Substitutions in a minibinder against a DUF234 domain-containing protein

The target was a DUF234 domain-containing protein from Bacteroides cellulosilyticus.

Target sequence: MDFYFHFAVPNRSLIELGRSTFVTDSIRSQFSRYVSAWWVKLCRQAVSGGEIGGEMYNLAGRWWGNVSRDESIELDVVAESLDRKKLLVGECKWTEGEDADRLIYELTAKARKLPFLKRQEIVPALFLKQKPIHGNNALVITPQQIIDIIG

Starting binder sequence: GLSAEEKVERMMMPGLIYEVLNGPDLSGLFSEFNLSESGKEYIVSVLKEFVKSKDSITESEISAMKKILKNAFGYSDEEAEKKVEEIIEEVRNN

Predicted complex (target, then binder):
Amino acid sequence: MDFYFHFAVPNRSLIELGRSTFVTDSIRSQFSRYVSAWWVKLCRQAVSGGEIGGEMYNLAGRWWGNVSRDESIELDVVAESLDRKKLLVGECKWTEGEDADRLIYELTAKARKLPFLKRQEIVPALFLKQKPIHGNNALVITPQQIIDIIG
Amino acid sequence: GLSAEEKVERMMMPGLIYEVLNGPDLSGLFSEFNLSESGKEYIVSVLKEFVKSKDSITESEISAMKKILKNAFGYSDEEAEKKVEEIIEEVRNN
Repeated sequence: MDFYFHFAVPNRSLIELGRSTFVTDSIRSQFSRYVSAWWVKLCRQAVSGGEIGGEMYNLAGRWWGNVSRDESIELDVVAESLDRKKLLVGECKWTEGEDADRLIYELTAKARKLPFLKRQEIVPALFLKQKPIHGNNALVITPQQIIDIIG
Repeated sequence: GLSAEEKVERMMMPGLIYEVLNGPDLSGLFSEFNLSESGKEYIVSVLKEFVKSKDSITESEISAMKKILKNAFGYSDEEAEKKVEEIIEEVRNN
């Protein structure tokens, strides 16, 4: 499917036909996916050996796997605290208007199914483009915080 | 100044430029950046570093540089070609 939307159609010809919204949406969708992938990489880098929410973590990674015969899950960020008492599990979203409480609930539920989970405290973290409108107890990491760690 | 979101997007620019120069045509993504003049200057600086790193620039690399400039700057083919020539000349004369 994606191959039929690559740059074979010149943007200028679509703009000339008054189809700029269609071309913009296709390119914007591709841009969103590319930036989202980049955002996940940056978040893992910041967590790896960095301080998140007052805690230091070991090397962060992605986890994907089966948790039962019929279920697989994916976690964008998984990192063990230096003292091994906490497991940070992270969800990265380069979007606006996220329901942080629901994301935390779902993220925590996923983490409890991890086959390697020990007696660690699960620390759910959201890496979001913008802070949620409503304050909550969730650990939310913003682009500025990532820049402060990496930069 | 740039927002934090814009800073994150710009941190990916050297990688994206390198990908476009080496193969896949992702140059259209440059039209999605809201580039200030400093952002455009940054793109030019990365292209100059690329040219400086090479003894010669292939036709496909020239084509990729033109596509980046067309999408990021809104250049015509002629404007992009002229800009690529300027970049190469400036690097080679230093």

All structures and outcomes reported here are computed predictions, not experimental measurements of affinity.

1. The first design combined P24E, G28E, E32F and K67R, and the modelled interaction became stronger. In the binder's second helix, Glu32 had lain against target Ile27, Arg28 and Phe31, forming a salt bridge with the arginine. Phe32 gave up that bridge but kept all three neighbours, plausibly suiting their largely hydrophobic surface better. Glu28 rested on target Ile27, which glycine had only grazed, while binder positions 24 and 67 made no lasting contact. Credit could not be divided, and all four substitutions entered the baseline.

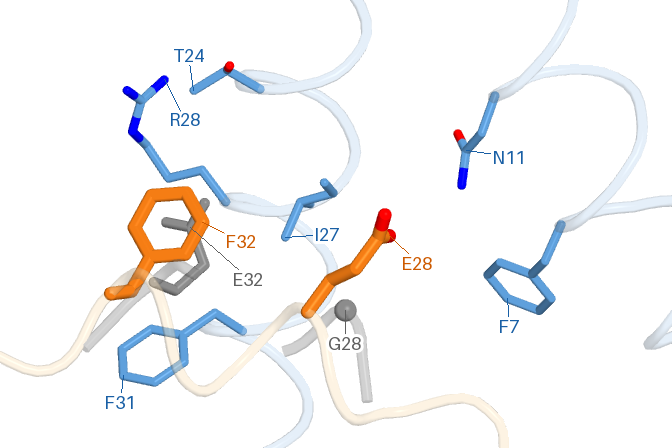
E32F and G28E near target Ile27, Arg28 and Phe31, with old side chains in gray, new ones in orange and target residues in blue. The close-ups each come from a single predicted structure, whose polar contacts are dashed; the text goes by what most predictions agree on, which may be fewer bonds.

2. With E5Y, M12I, L16M and E19I, all in the first helix, the modelled interaction was far weaker, and the binder could not be placed reliably. In the baseline, Glu5 lay against target Trp94 and Lys129, and Met12 against target Tyr34, Val35 and Trp38. Binder Leu16 and Glu19 both met that tyrosine, the latter through a hydrogen bond. Losing the charge near the lysine, the flexible methionine or the hydrogen bond could each have contributed.

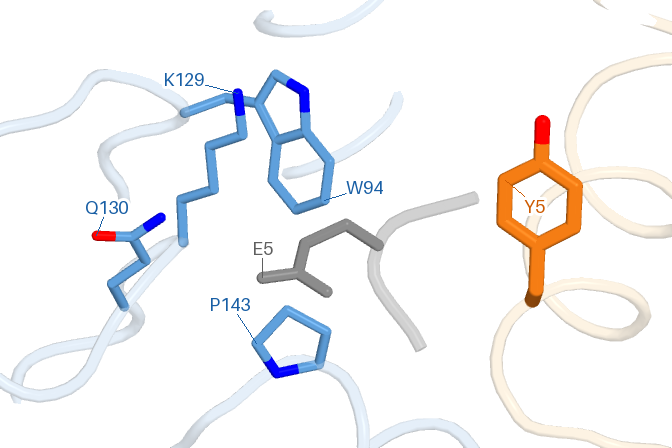
E5Y overlaid on the baseline pose, near target Trp94 and Lys129.

3. L26F, E28S and F32D together weakened the modelled interaction greatly, leaving no dependable arrangement of the complex. The binder's loop residue Leu26 had touched target Tyr34, while Glu28 and Phe32 covered the patch around target Ile27. Serine and aspartate are short and polar, so they probably left that patch exposed, even though aspartate restored a negative charge with which target Arg28 might have paired.

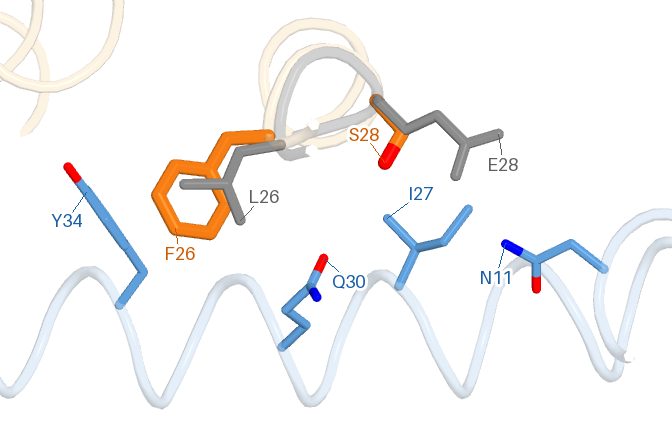
L26F and E28S overlaid on the baseline pose, near target Ile27, Gln30 and Tyr34.

4. The pair V8E and E19L made the modelled interaction much weaker, and the binder's position became uncertain. Its Val8 had sat among target Trp39, Trp94, Pro143 and Ile147, a hydrophobic pocket where burying a carboxylate would be expected to be costly. Leucine at position 19 also could not reproduce the hydrogen bond to target Tyr34, so the effect of Glu8 was not isolated.

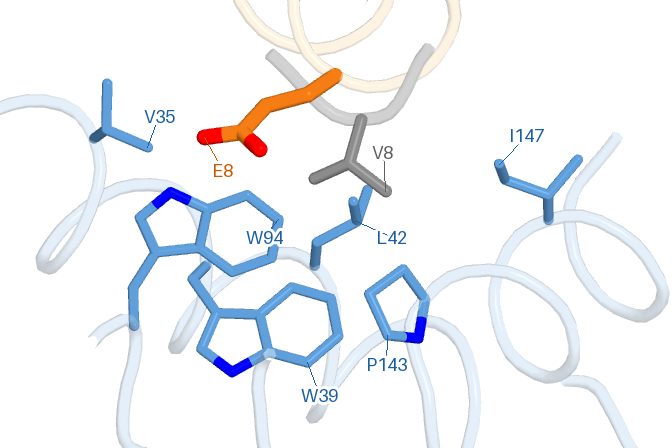
V8E overlaid on the baseline pose, among target Trp39, Trp94, Pro143 and Ile147.

5. Introducing A4L and M12Y led to a far weaker modelled interaction, with no trustworthy binding geometry. Both substitutions enlarged side chains on the contact face of the first helix, where Ala4 had met target Pro143 and Gln144 and Met12 had fitted against target Tyr34, Val35 and Trp38. Crowding was a reasonable explanation, particularly as a tyrosine ring cannot bend around its neighbours as methionine can.

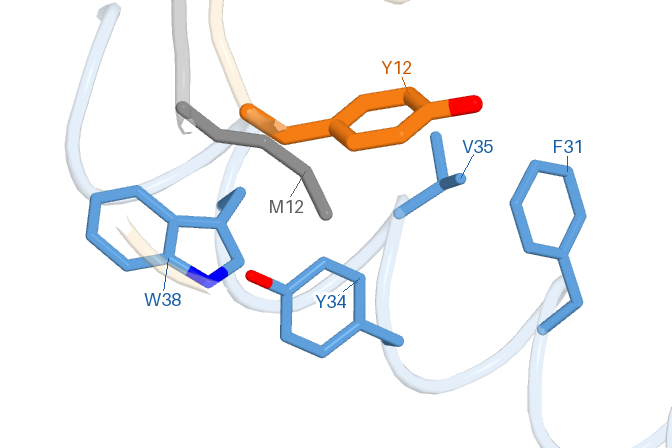
M12Y beside target Phe31, Tyr34, Val35 and Trp38.

6. The next design carried K7V, L16W, E19V and F32Q; its modelled interaction was much weaker and its placement unreliable. Binder Lys7 had leaned on target Ile147, Leu16 and Glu19 on target Tyr34, and Phe32 on target Ile27, Arg28 and Phe31. Tryptophan may have been too bulky beside the tyrosine, and glutamine offered neither the ring of phenylalanine nor the charge of the original glutamate.

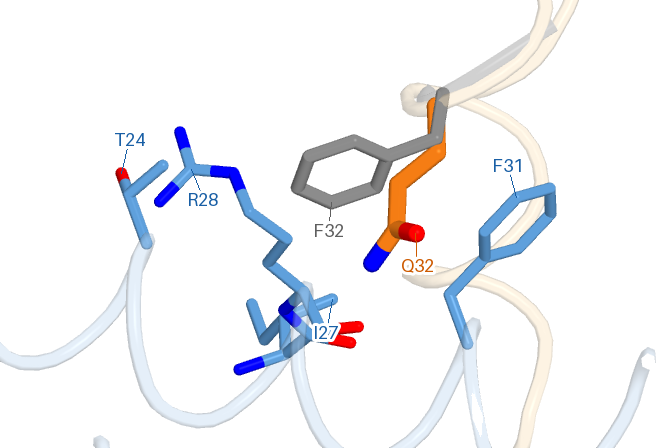
F32Q overlaid on the baseline pose, near target Ile27, Arg28 and Phe31.

7. A4S, E9Q and E19M were tested together, and the modelled interaction fell sharply, with no convincing complex predicted. Serine brought a hydroxyl to the spot beside target Pro143 and Gln144. Glutamine neutralised binder Glu9, which in this baseline lay against target Trp94, and methionine removed the group that hydrogen-bonded to target Tyr34. These were fairly modest changes in size, and the earlier contacts did not reveal which mattered.

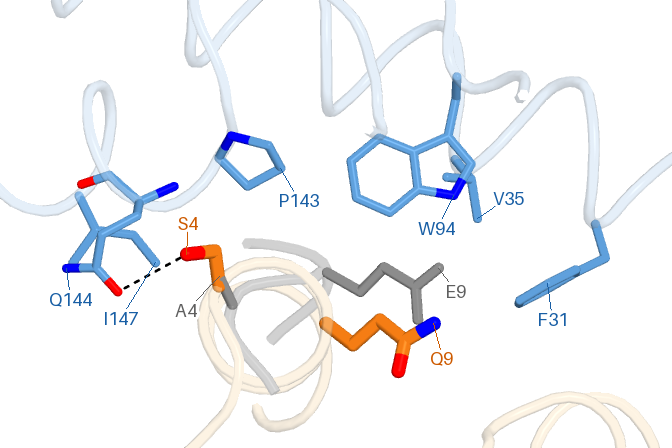
A4S and E9Q near target Trp94, Pro143 and Gln144.

8. Combining M12K with L29A left the modelled interaction far weaker and the docking unresolved. Binder Met12 and Leu29 had flanked target Tyr34, with Met12 also reaching target Val35 and Trp38, and Leu29 reaching target Gln30 and Phe31. Lysine resembles methionine in length but would bring a charge into this aromatic environment, while alanine would remove most of the leucine's surface. Hydrophobic contact was therefore probably lost on both helices.

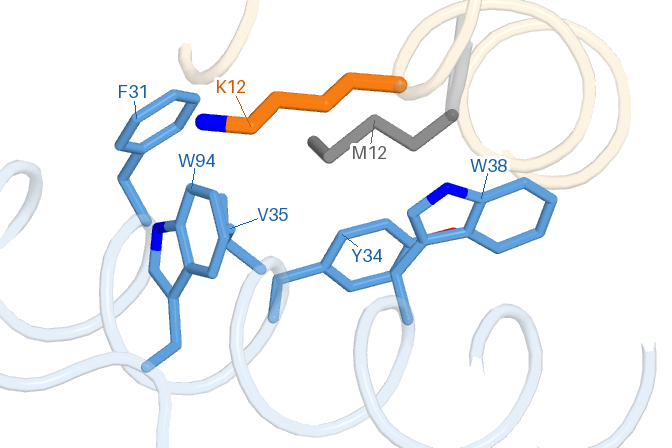
M12K overlaid on the baseline pose, near target Tyr34, Val35 and Trp38.

9. For A4F, V8T, E9L and L29F, the modelled interaction was greatly weakened, and no well-defined complex emerged. Threonine kept the shape of valine but introduced a hydroxyl where Val8 had met target Trp39 and Trp94. Phenylalanine demanded much more room than Ala4 beside target Pro143, and leucine removed the charge of Glu9 next to target Trp94. The effect of a larger residue at position 29, facing target Gln30, Phe31 and Tyr34, could not be separated from these changes.

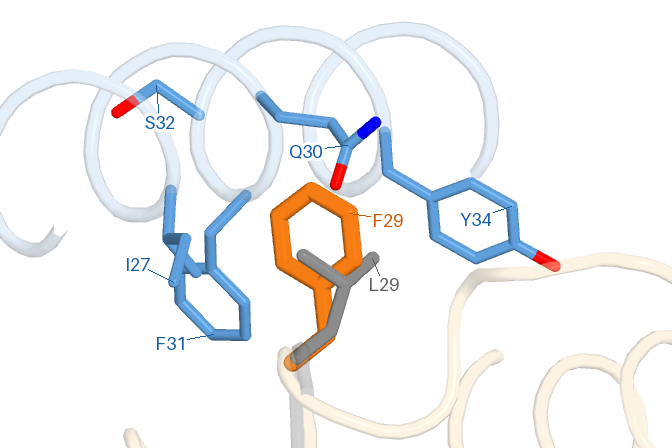
L29F overlaid on the baseline pose, near target Ile27, Gln30, Phe31 and Tyr34.

10. M13L and L29F made the modelled interaction much stronger. Phe29 kept the leucine's contacts with target Gln30, Phe31 and Tyr34 and extended to target Ile27, although binder Leu26 lost touch with the tyrosine. The ring may have filled this partly aromatic surface more completely, which also suggested that it had not by itself spoiled design 9. Position 13 made no steady target contact before or after, but an indirect contribution remained possible. Both substitutions joined the baseline.

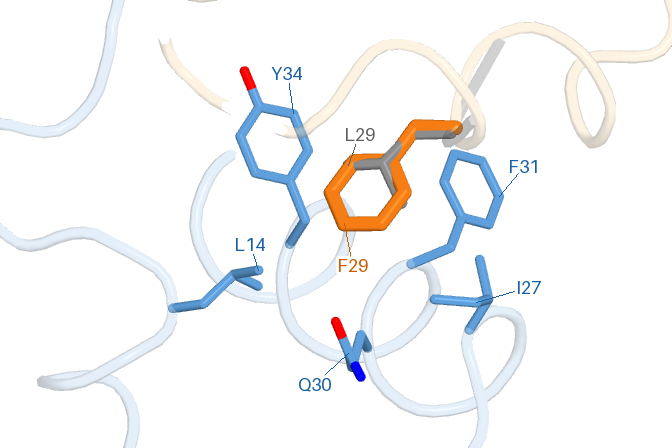
L29F near target Ile27, Gln30, Phe31 and Tyr34, with the previous binder overlaid on the new pose.

11. A much weaker modelled interaction followed from E9D, M11H and M12F, all in the first helix. The shorter Asp9 only brushed target Trp94. His11 kept the methionine's contacts with target Leu42 and Ile150 and added a hydrogen bond to the backbone of target Gly151, while Phe12 added target Trp39 to its neighbours Val35 and Trp38. The new contacts thus brought no net benefit, perhaps because rigid rings fitted less comfortably than the two methionines.

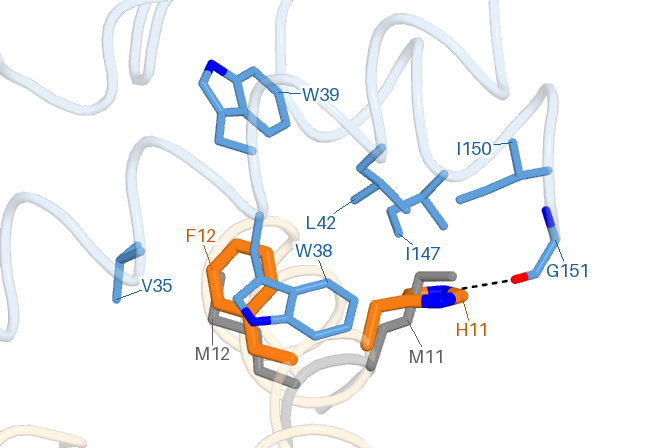
M11H and M12F near target Val35, Trp38, Trp39, Leu42, Ile150 and Gly151.

12. When F29L was paired with E78S, the modelled interaction weakened greatly. Leu29 still met target Gln30, Phe31 and Tyr34 but no longer reached Ile27. The binder shifted, and its Leu16 gained a backbone hydrogen bond to target Tyr34. Position 78, in the fifth helix, made no lasting contact in either form, so the lost ring was the more obvious explanation in this background, although it was not tested alone.

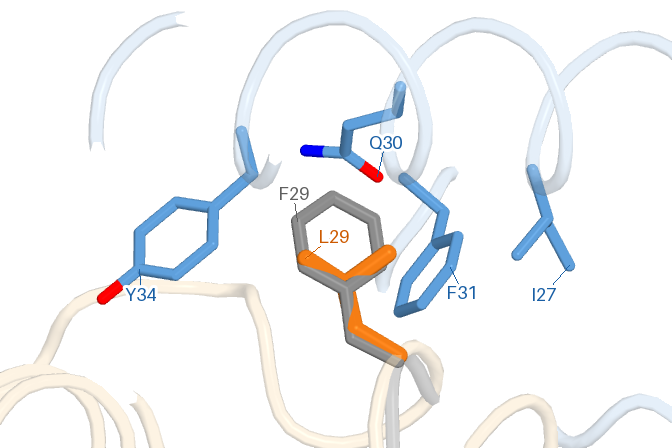
F29L near target Ile27, Gln30, Phe31 and Tyr34, with the baseline binder overlaid on the new pose.

13. K7V and Y18H gave a weaker modelled interaction. Valine kept the contact that Lys7 had made with target Ile147, and position 18 had no steady target partner as either tyrosine or histidine. The binder moved on the target, but the contacts did not explain the decline. Valine's lower preference for helices was one possible cause.

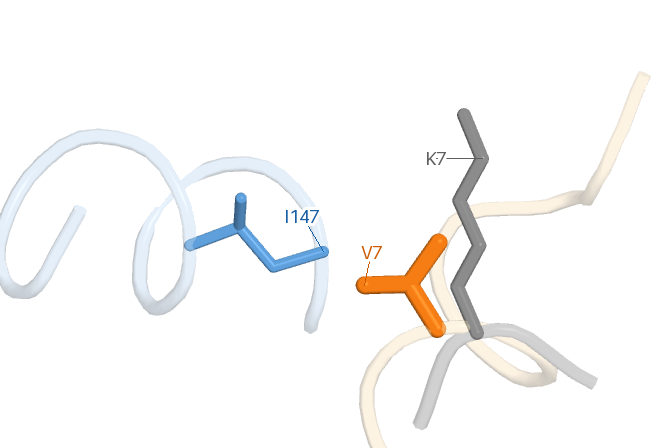
K7V beside target Ile147, with the baseline binder overlaid on the new pose.

14. The substitutions L16F, Y18N and F33P produced a far weaker modelled interaction, for which no reliable structure was obtained. Binder Leu16 had rested on target Tyr34, and Phe33, in the loop after the second helix, on target Phe31. Proline would remove that aromatic pairing and constrain the backbone, while the larger Phe16 may have crowded the tyrosine. Any effect at position 18, which had lacked a steady contact, was probably indirect.

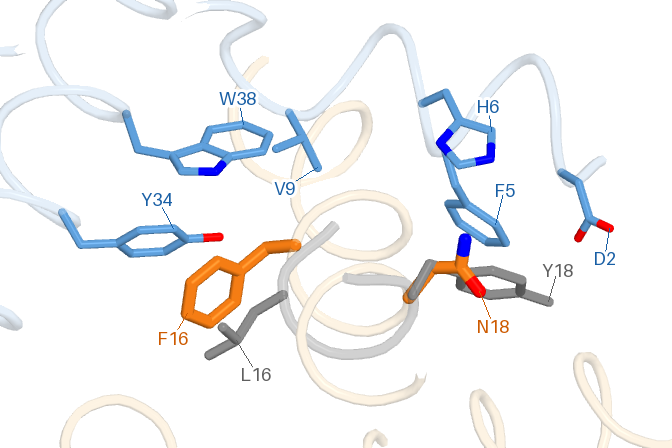
L16F and Y18N overlaid on the baseline pose, near target Phe5, Tyr34 and Trp38.

15. With F29A and F32S, the modelled interaction lost much of its strength, and the binder had no clear position. The two phenylalanines had jointly covered target Ile27 and Phe31, with Phe29 also meeting target Gln30 and Tyr34, and Phe32 meeting target Arg28. Shrinking both presumably stripped the second helix of most of its hydrophobic contact, consistent with designs 3 and 8.

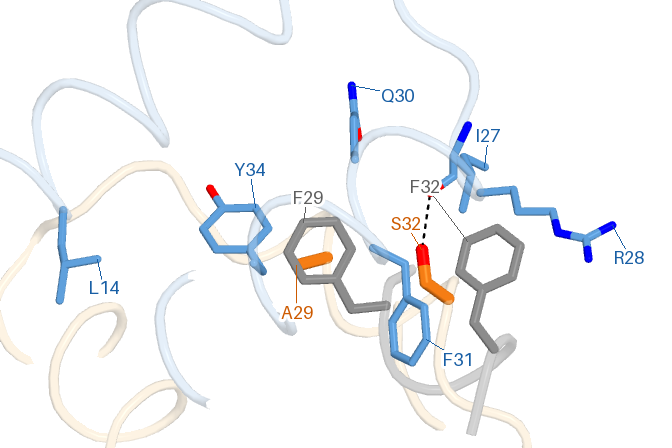
F29A and F32S near target Ile27, Arg28, Gln30, Phe31 and Tyr34.

16. L16G, E19Q and N22H, toward the end of the first helix, rendered the modelled interaction far weaker and the binding mode uncertain. Glycine removed the side chain that had lain against target Tyr34 and may have loosened the helix. Glutamine could in principle still hydrogen-bond to that tyrosine, and binder Asn22 had made no persistent contact, making L16G the likeliest, though unproven, cause.

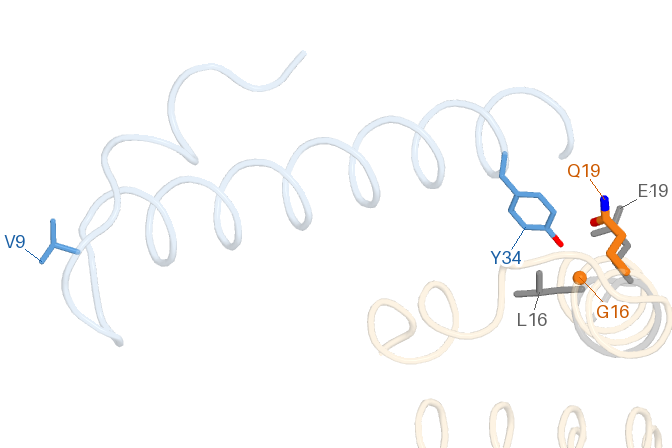
E19Q and L16G near target Val9 and Tyr34.

17. P14G, F29L and E78S together strengthened the modelled interaction. This design differed from design 12 only by P14G, which isolated that substitution as the reason for their different outcomes. Position 14 made no steady target contact, so removing a proline from within the first helix plausibly let the helix settle differently. Leu29 again fell short of target Ile27, and binder Glu19 lost its hydrogen bond to target Tyr34. However, binder Ala4 gained contact with target Ile147, and Glu5 formed a salt bridge with target Lys129, despite approaching the like charge of target Glu96. All three substitutions were carried forward.

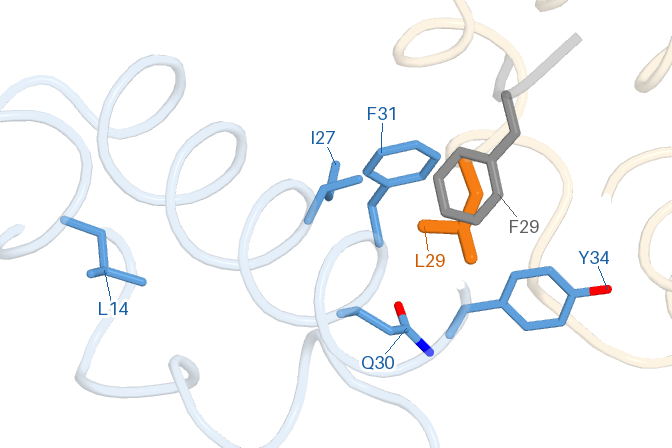
F29L near target Ile27, Gln30, Phe31 and Tyr34.

18. Under K7F and V8A, the modelled interaction became much weaker, and the complex could not be predicted with confidence. Binder Val8 had occupied the pocket formed in this baseline by target Trp39, Leu42, Trp94 and Ile147, which alanine would probably leave partly empty. A ring in place of Lys7, beside target Ile147, evidently did not compensate and may have been unfavourable itself.

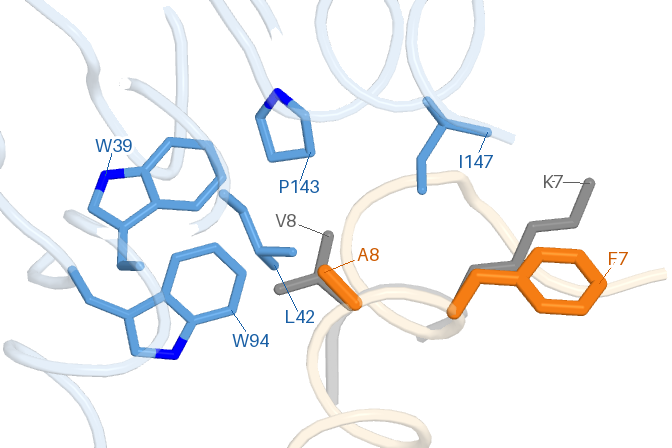
V8A and K7F overlaid on the baseline pose, near target Trp39, Leu42, Trp94 and Ile147.

Design 17 was the best overall, with a confidently predicted interface and a modelled interaction far stronger than that of the starting binder. It retained M13L, P14G, P24E, G28E, E32F, K67R and E78S, with position 29 returned to leucine.

Final binder sequence: GLSAEEKVERMMLGGLIYEVLNGEDLSELFSFFNLSESGKEYIVSVLKEFVKSKDSITESEISAMKRILKNAFGYSDSEAEKKVEEIIEEVRNN

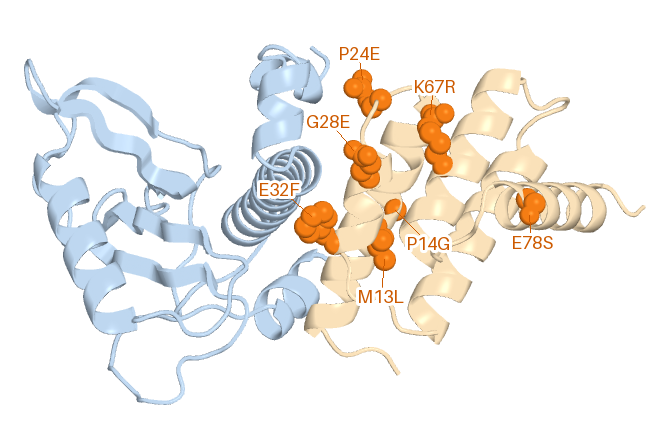
The final complex, with the target in pale blue, the binder in pale orange and side chains that differ from the start as orange spheres.

The predictions favoured two hydrophobic contact regions, although most side-chain preferences were inferred from combined substitutions. On the binder's first helix, they favoured a compact, nonpolar Val8 in the pocket of target Trp39, Leu42, Trp94 and Ile147, and flexible methionines at positions 11 and 12 against target Trp38 and its neighbours. Binder Leu16 supplied an aliphatic contact with target Tyr34, to which positions 12 and 16 also made backbone hydrogen bonds. Around these lay a small Ala4 near target Pro143, Lys7 against target Ile147, and Glu5 and Glu9 against target Trp94, with Glu5 pairing with target Lys129. Glycine was preferred to proline at binder position 14 in the one background where they were compared directly.

In the second region, the predictions favoured substantial hydrophobic side chains over target Ile27, Phe31 and Tyr34: leucine or phenylalanine at binder position 29, depending on the background, and phenylalanines at 32 and 33, supported by Glu28. They disfavoured designs with polar or smaller residues at position 8, charged, branched or aromatic residues at 12, bulky residues at 4, glycine or rings at 16, and short side chains at 29 and 32.